# Antibody contacts on a HicB family antitoxin

A tyrosine near the end of a helix, with acidic residues close on either side, is the landmark of this site on a type II toxin-antitoxin system HicB family antitoxin from Eubacteriales. The binder is an antibody Fv. All structures and outcomes here are computed predictions, and none has been tested experimentally.

Target sequence, possibly a single domain of the protein: MQELKVTVEIREENEWFVAVCEEYNLSVKGLTIEDALTELQRKLHEYLEDEQLSVNVSITFMIKMPV

Starting design: VH: QVQLQESGPGLVKPSETLSLTCTVSGGSSSGEYYYWGWIRQPPGKGLEWIGSIYQSGSTRYNPSLKSRVTISVDTSKNQFSLKMNSMTAADTAVYYCARGPIEYIDDDDDDPPPLKEYWGQGTLVTVSS VL: QSALTQPPSVSGAPGQRVAISCTGSSANIGRGPDVHWYQQLPRTAPKLLIYGNSRRASGVPDRFSGSQSGTSASLVITGLQPEDEADYFCQSFDFSLNRFVFGTGTKVTVL

Predicted starting complex, target first:
């Protein structure tokens, strides 16, 4: 089990929330912040856990909100 | 339409610092998340990513170059720059600036927006004693 | 490890089909990261050709197609035309190393 701290900036765009993860060059939208983060977490698990040798990842988001 | 143009010296002496500027002109697209990058190509060889700077000011560098590379942005002038210290003959290449999108994940996969990416024309930098 | 592997060259006569492979690892091509393809005409900057593994950039003819399977991607040109003679590069993001990686490049020659 690897613990991974990921910085995520949350932005509100019209009717959507966008989770921007510059560290992994990804952005994801959702109708709520939770939806966006859930989908981002799913994608990061997809990319990182299937790296051979059954590596499991525990992700902690460090959330940044713009002013 | 976004346009990028590199500027800087075409000749650099060994051990000196390369300084390039990329000037961005044309319309912008708000609501998109993107990065500015520097890429180089030695004559007759492939492309090598040097580094990127994001809208937040965060930078990412190729680990093989990180100790001698600095990328910065001046949003008031619509410019971003590359400084590379300790140049050697192996650094002779065409240097490109580019704007690329942060990869956008959308579960509505029927009609994703077109990916927009822009490149400068490139500038040859020769390192010669 | 620092570059995606492509054949150095491929060739075909006008009208023929050519395919260009791009081989990487699970961290950069596997089941996750999208693969992009660039066309570089002589003495010009690379131009985006295919993005998201298989989607054609604006203005790219139907004869260009991309696909991805396992840790490899492929660019296929059908109905090869003289103007397709160029260098082609694949590109992805390697998120075990958190960096962009390019392929070694393939020269397409039209006979």
């Amino acid at each position: 089990m690897q613990e991974l701290k990921v910085t995520v900036e949350i932005r509100e765009e019209n009717e959507w929330f966008v989770a921007v993860c510059e560290e992994y060059n990804l952005s994801v939208k959702g109708l709520t912040i939770e939806d966006a983060l859930t989908e981002l977490q799913r994608k990061l698990h997809e990319y990182l856990e299937d790296e051979q040798l059954s590596v499991n990842v525990s992700i902690t988001f460090m959330i940044k909100m713009p002013v | 339409q976004v346009q990028l143009q590199e500027s800087g010296p075409g000749l650099v002496k060994p051990s000196e610092t390369l300084s390039l500027t990329c000037t961005v002109s044309g319309g912008s697209s708000s609501g998109e998340y993107y990065y500015w990058g520097w890429i180089r190509q030695p004559p007759g060889k492939g492309l090598e990513w040097i580094g990127s700077i994001y809208q937040s000011g965060s930078t990412r560098y190729n680990p093989s170059l990180k100790s001698r590379v600095t990328i910065s942005v001046d949003t008031s002038k619509n410019q971003f720059s590359l400084k590379m210290n300790s140049m050697t003959a192996a650094d002779t290449a065409v240097y490109y600036c580019a704007r690329g999108p942060i990869e956008y994940i959308d579960d509505d996969d029927d009609d994703p927006p077109p990916l927009k990416e822009y490149w400068g024309q490139g500038t040859l930098v020769t390192v010669s004693s | 490890q620092s570059a995606l592997t492509q054949p150095p060259s491929v060739s075909g006569a006008p009208g023929q089909r050519v395919a260009i492979s791009c081989t990487g690892s699970s961290a950069n091509i596997g089941r996750g990261p999208d693969v992009h393809w660039y066309q570089q005409l002589p003495r010009t900057a690379p131009k985006l050709l295919i993005y998201g593994n298989s989607r054609r950039a604006s203005g790219v003819p139907d004869r260009f197609s991309g696909s991805q399977s396992g840790t490899s991607a492929s660019l296929v040109i059908t109905g090869l035309q003289p103007e397709d003679e160029a260098d082609y590069f694949c590109q992805s993001f390697d998120f075990s190393l958190n960096r962009f990686v390019f392929g070694t490049g393939t020269k397409v020659t039209v006979l």

Binder residues carry H: for the heavy chain or L: for the light chain, and target residues have no prefix. Numbering runs sequentially along each chain, without an antibody numbering scheme. Each step edits the best design so far and is compared with it. The starting design has no reliably predicted binding position.

## The site's tyrosines and the S27 strand

Step 1 makes L:N98->K in CDR-L3, which is predicted to enhance affinity. The complex now takes a defined shape, with the lysine lying against E23 and Y24 and forming a salt bridge to E23. Lysine plausibly suits this acidic loop because it offers both a positive tip and a hydrocarbon stem that can rest on a ring. The edit is carried forward.

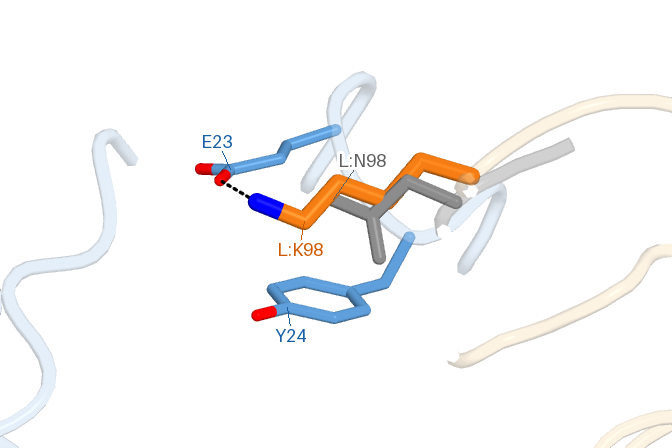
L:N98->K beside E23 and Y24, with the old side chain in gray, the new one in orange and target residues in blue. Here and below, any dashes link polar atoms that lie close in one sampled model; the description keeps to bonds found in a majority of the models.

Step 2 applies H:Y104->K in CDR-H3, and predicted binding is maintained. The tyrosine rests on S27 and K29 and hydrogen-bonds to K29, whereas the lysine only grazes S27. H:D106 also loses its salt bridge to K29, while L:R31 gains contact with D50. The contacts with K29 seem dispensable, but the edit brings no advantage and is not kept.

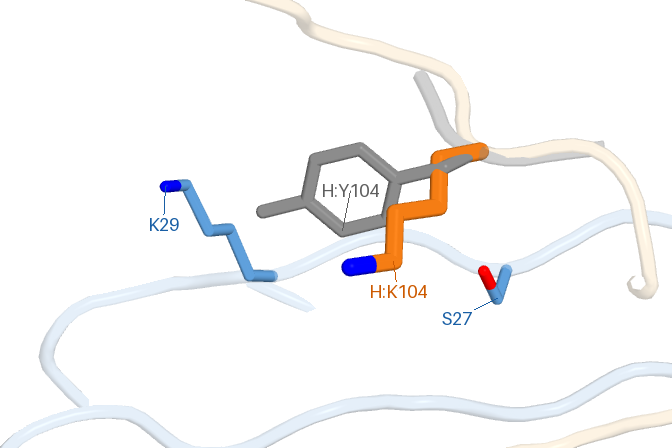
H:Y104->K with target residues S27 and K29.

With L:G32->Y in CDR-L1, step 3 gives a complex that appears as stable as the best design so far. Glycine hardly reaches Y47, while tyrosine lies along K43 and E46 and hydrogen-bonds to E46. L:R31 gains a salt bridge to D50 and the L:A27 backbone bonds to E51, but H:Y104 leaves S27 and L:F95 leaves L48. Gains and losses may cancel, and the glycine stays.

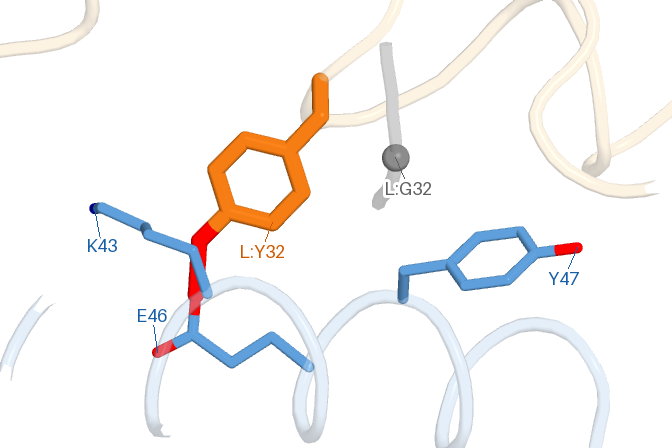
L:G32->Y with the helix residues K43, E46 and Y47.

Step 4 pairs H:Y33->D in CDR-H1 with L:F95->D in CDR-L3, and the modelled complex weakens sharply. Beforehand, H:Y33 covers R11 and V20, and L:F95 sits among Y24, L44, Y47 and L48. Afterward the binder has no dependable placement. Putting a short, charged side chain against nonpolar surface is probably costly, although either edit could be responsible. Both are discarded.

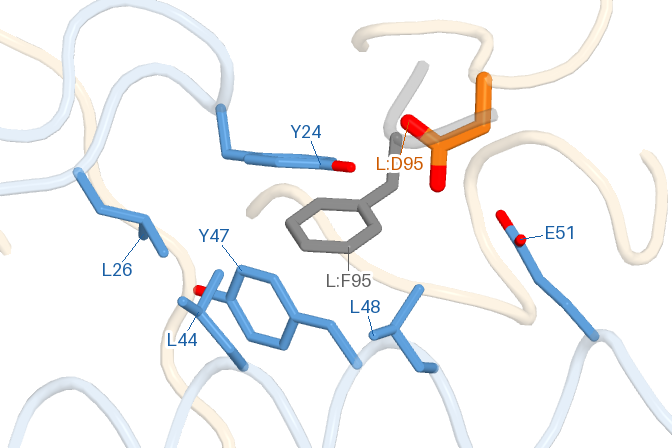
L:F95->D laid onto the earlier design's pose, with Y24, L26, L44, Y47, L48 and E51.

## The loop from E22 to Y24

Step 5 tries H:S58->R in CDR-H2, and the predicted interface is about as good as before. The serine is only just in touch with E22, and the arginine forms a salt bridge with it. The H:S56 backbone also bonds to E22, while H:Y104 loses contact with S27. A salt bridge may earn little more than it costs to pull its charges away from water. The edit is not retained.

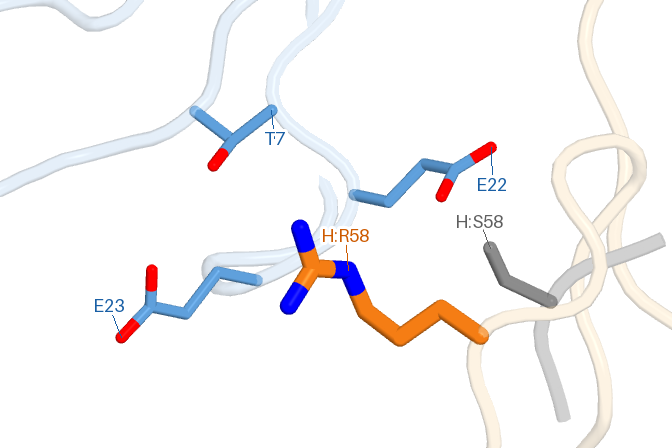
H:S58->R with T7, E22 and E23.

With L:F93->L and L:S96->N, both in CDR-L3, the binder of step 6 is predicted to hold on just as tightly. Leucine keeps the phenylalanine's contact with Y24 but not with N25, and neither residue at L:96 engages the target consistently. CDR-H3 trades contacts, gaining them at N25 and V20 and losing them at S27 and K29, while H:D107 nears the like-charged E46. A smaller hydrophobic residue seems adequate beside Y24, but neither edit is adopted.

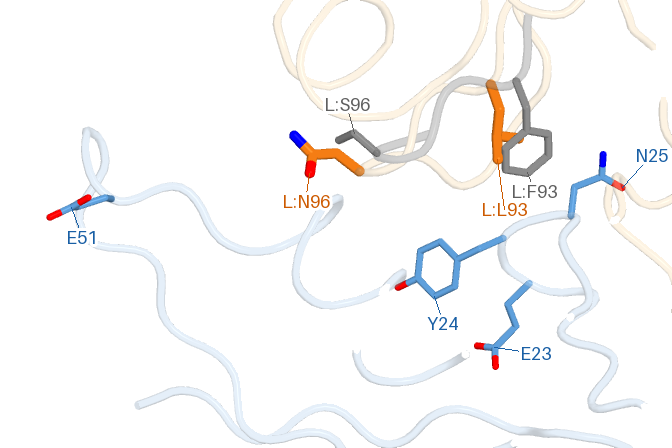
L:F93->L and L:S96->N with E23, Y24, N25 and E51.

## Around Y47 and N25

Step 7 combines L:D34->Y in CDR-L1 with L:F95->L, a change predicted to raise affinity. L:34 has no steady partner before or after, and leucine at L:95 touches only Y47 out of the phenylalanine's hydrophobic cluster. L:R31 gains a hydrogen bond to the Y47 backbone, but H:E103 loses its backbone pairing with N25, H:Y104 leaves S27, and H:D107 approaches E46.

These contacts do not readily explain the gain. Removing a negative charge from a loop facing an acidic target may help, though the effects of the edits cannot be separated. Both are carried forward.

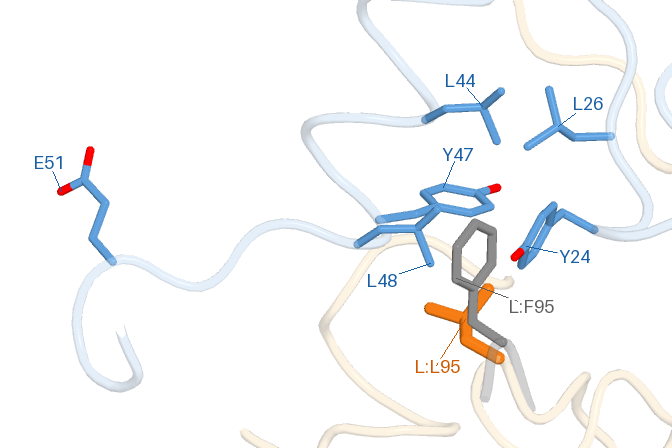
L:F95->L with Y24, L26, L44, Y47, L48 and E51.

Step 8 applies H:I102->V in CDR-H3 and L:P33->V in CDR-L1, and predicted binding improves. At H:102, valine keeps N25 and L26, gives up E22 and adds a backbone hydrogen bond to S27. At L:33, valine rests on Y47 as proline does. L:R31 now lies against Y47 too, while H:D107 loses a salt bridge to K43. Better seating on the strand or on the tyrosine could account for the result. Both edits enter the best design so far.

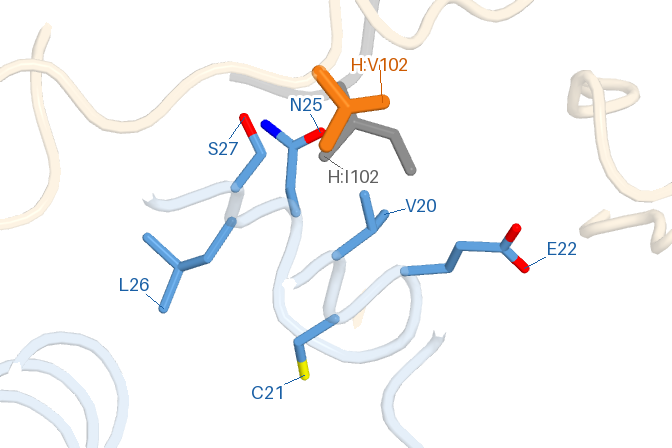
H:I102->V with V20, C21, E22, N25, L26 and S27.

Carrying H:S58->R, L:G32->Y, L:F93->Y and L:F100->I, the modelled complex of step 9 appears far less stable. H:58 exchanges a hydrogen bond to E22 for glancing contact. L:Y32 replaces the glycine's backbone bond to K43 with contacts to E46, Y47 and D50, while L:R31 and L:V33 come off Y47. L:Y93 adds a bond to the E23 backbone, and isoleucine at L:100 in CDR-L3 loses the phenylalanine's contact with N25.

New bonds to K43 and E51 elsewhere do not compensate. The first two edits are each neutral in an earlier design, so the cause may lie in the CDR-L3 edits or in the combination. None is kept.

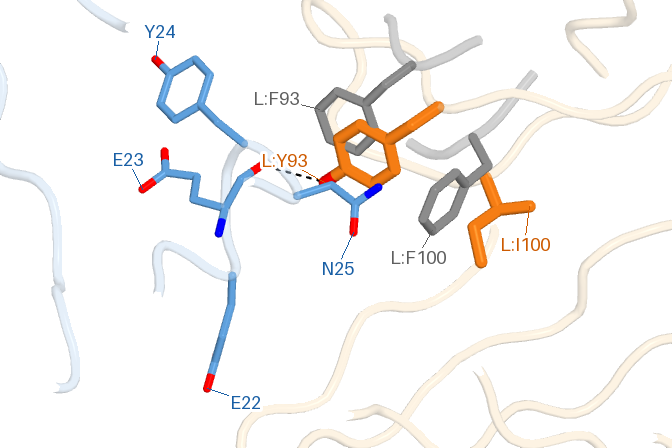
L:F93->Y and L:F100->I with E22, E23, Y24 and N25.

## The sheet and its edge

Step 10 brings together H:Y33->E, H:Y54->F, H:Y104->P and L:G32->A, and the modelled complex holds about as well as before. Glutamate at H:33 gives up the tyrosine's hydrogen bonds to E9 and E22. It still covers R11 and V20, reaches V18 and S27, and forms a salt bridge with R11, though it sits near E13. Phenylalanine at H:54 in CDR-H2 keeps the contact with E22, suggesting that the hydroxyl is unnecessary.

Proline at H:104 drops V28 and only brushes S27, while L:A32 trades the backbone bond to K43 for packing on K43, E46 and Y47. H:I105 reaches L40, and L:S26 reaches D50 and E51. L:R31 and L:V33 again leave Y47, so that loss alone is unlikely to explain step 9. The set is not adopted.

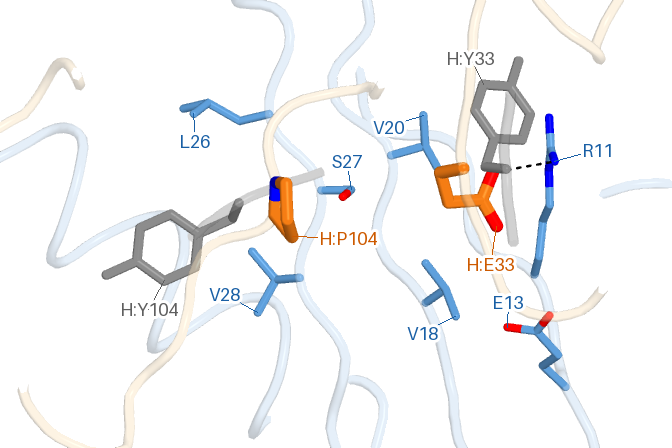
H:Y33->E and H:Y104->P with R11, E13, V18, V20, L26, S27 and V28.

Step 11 makes H:E103->D in CDR-H3 and L:F93->L, and the predicted interface is on a par with the best design so far. Glutamate at H:103 has a backbone bond to S27, whereas aspartate pairs its backbone with both N25 and S27, much like a neighboring strand. L:L93 again keeps Y24 and loses N25. H:I105 gains L40 and L:Y34 gains K43, but L:R31 loses its bond to the Y47 backbone. With no net benefit, the pair is set aside.

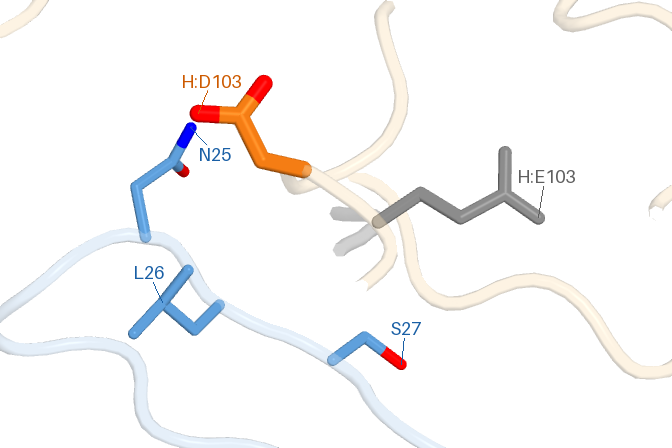
H:E103->D along N25, L26 and S27.

With H:G31->E in CDR-H1 and H:Y54->D, the binder of step 12 is predicted to bind much less tightly. H:31 only skims E13 in either form. Aspartate at H:54 still touches E22, but puts a negative charge close to both E9 and E22. H:Y33 loses its hydrogen bond to E9, and H:S56 and H:S58 lose theirs to E22. Charge repulsion is the likely cause, consistent with the tolerance of uncharged phenylalanine at H:54, though H:E31 may contribute. Both edits are dropped.

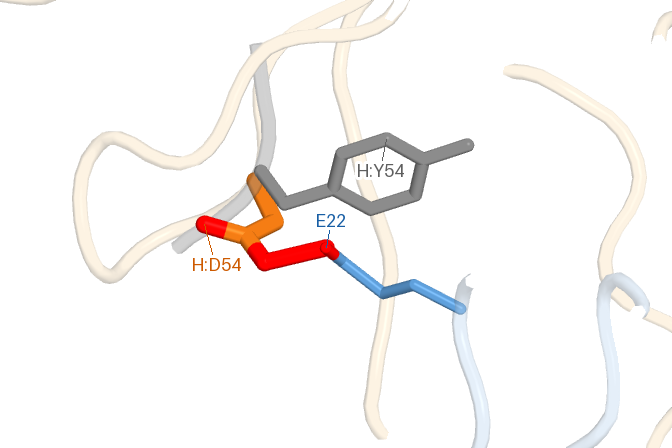
H:Y54->D next to E22.

Step 13 combines H:Y33->S, H:E103->D, H:Y104->D and L:V33->T, and predicted affinity falls steeply. No credible binding position remains. The original residues touch the R11 and V20 patch, S27, V28 and Y47, respectively. Aspartate at H:103 is tolerated in step 11, which points toward the other edits or their combination. Each of those replaces nonpolar surface with a smaller or more polar group. None is carried forward.

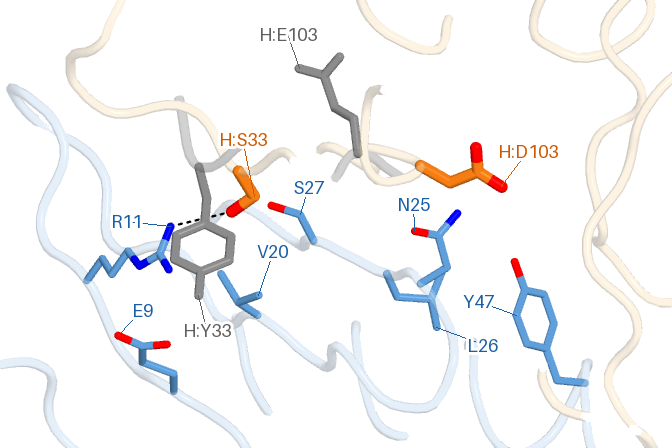
H:Y33->S and H:E103->D with E9, R11, V20, N25, L26, S27 and Y47.

## From the helix tip to R11

Step 14 applies H:S56->Y in CDR-H2 and L:R31->I in CDR-L1, and predicted binding is greatly reduced. Before the change, H:S56 hydrogen-bonds to E22, and L:R31 lies on Y47, bonds to its backbone and forms a salt bridge with D50. The variant cannot be placed with confidence. Isoleucine cannot supply arginine's polar bonds, and tyrosine may be too bulky beside E22, so either could be at fault. The serine and arginine stay.

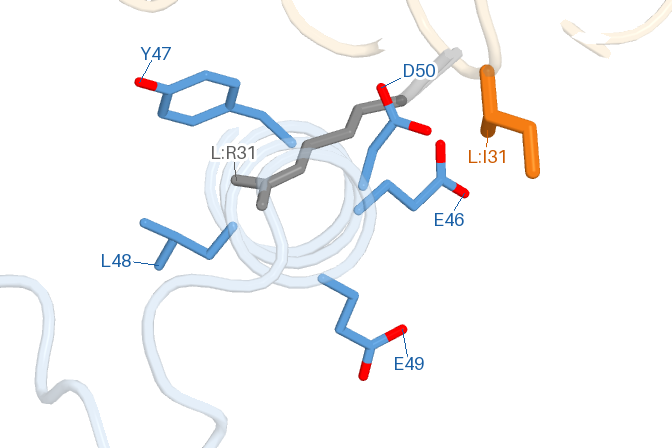
L:R31->I with E46, Y47, L48, E49 and D50.

Carrying H:Y33->I, H:V102->I, H:E103->D and L:R99->A, the modelled complex of step 15 appears more stable than the best design so far. Isoleucine at H:33 gives up the bonds to E9 and E22 and covers R11, V18 and V20, a sensible match for a patch built on valines. H:Q55 now rests on R11 and hydrogen-bonds to it.

H:102 returns to isoleucine, keeping N25 and L26 but losing its backbone bond to S27. H:D103 pairs with the backbone of N25 and S27 and also packs against N25, while H:I105 gains L40. L:99 in CDR-L3 has no lasting target contact in either form. No single edit can be credited, and all four are kept.

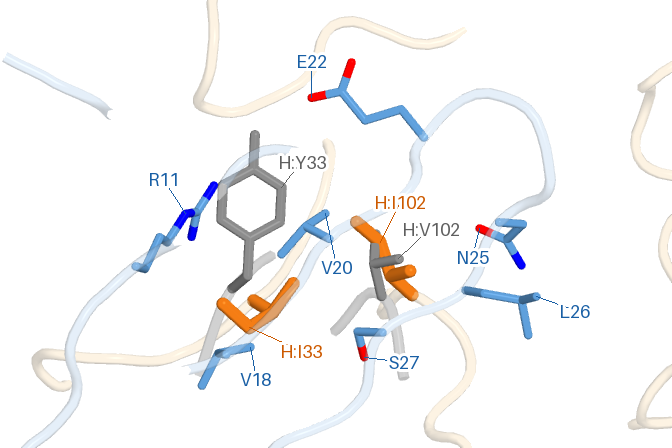
H:Y33->I and H:V102->I with R11, V18, V20, E22, N25, L26 and S27.

## The resulting complex

The design from step 15 is the best overall. It is predicted to bind far better than the start, with moderate confidence in the modelled interface. It carries H:Y33->I, H:E103->D, L:P33->V, L:D34->Y, L:F95->L, L:N98->K and L:R99->A.

Final design: VH: QVQLQESGPGLVKPSETLSLTCTVSGGSSSGEIYYWGWIRQPPGKGLEWIGSIYQSGSTRYNPSLKSRVTISVDTSKNQFSLKMNSMTAADTAVYYCARGPIDYIDDDDDDPPPLKEYWGQGTLVTVSS VL: QSALTQPPSVSGAPGQRVAISCTGSSANIGRGVYVHWYQQLPRTAPKLLIYGNSRRASGVPDRFSGSQSGTSASLVITGLQPEDEADYFCQSFDLSLKAFVFGTGTKVTVL

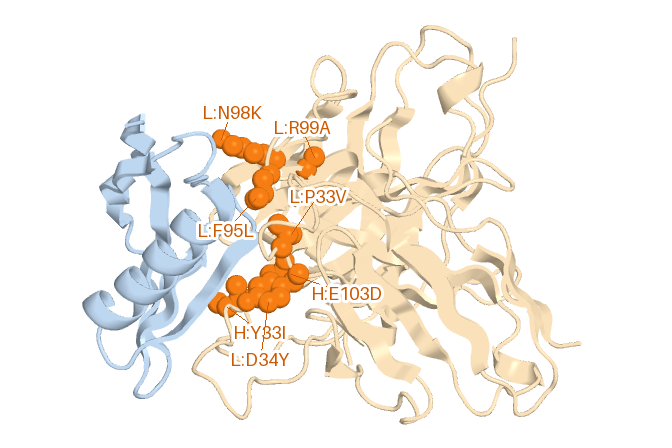
The whole final complex, with the target in pale blue, the binder in pale orange and side chains that differ from the start as orange spheres.

## What the target wants

The predictions favor a positive side chain at L:98 against E23 and Y24, the only gain traced to a single edit. Nearby, they favor hydrophobic residues at L:93 and L:100 over Y24 and N25. At the helix, the favored design sets L:V33 and L:L95 on Y47, with L:R31 reaching D50.

Along the strand from N25 to S27, the models favor backbone pairing through H:D103 and H:I105, with branched hydrophobic side chains at H:102 and H:105 covering L26 and its neighbors. H:104 is more forgiving, accepting lysine or proline. H:33 seems to need enough length to cover R11 and V20: isoleucine, tyrosine and glutamate all serve, while serine and aspartate appear only in variants that lose their placement. Around E22, the predictions favor an uncharged ring at H:54 and small hydrogen-bond donors at H:56 and H:58.

They argue against negative charge near E9 and E22, short polar residues on the hydrophobic patches, and removing L:R31 while enlarging H:S56, although each warning rests on combined edits. Extra bulk at L:32 or H:58 adds contacts without improving predicted binding.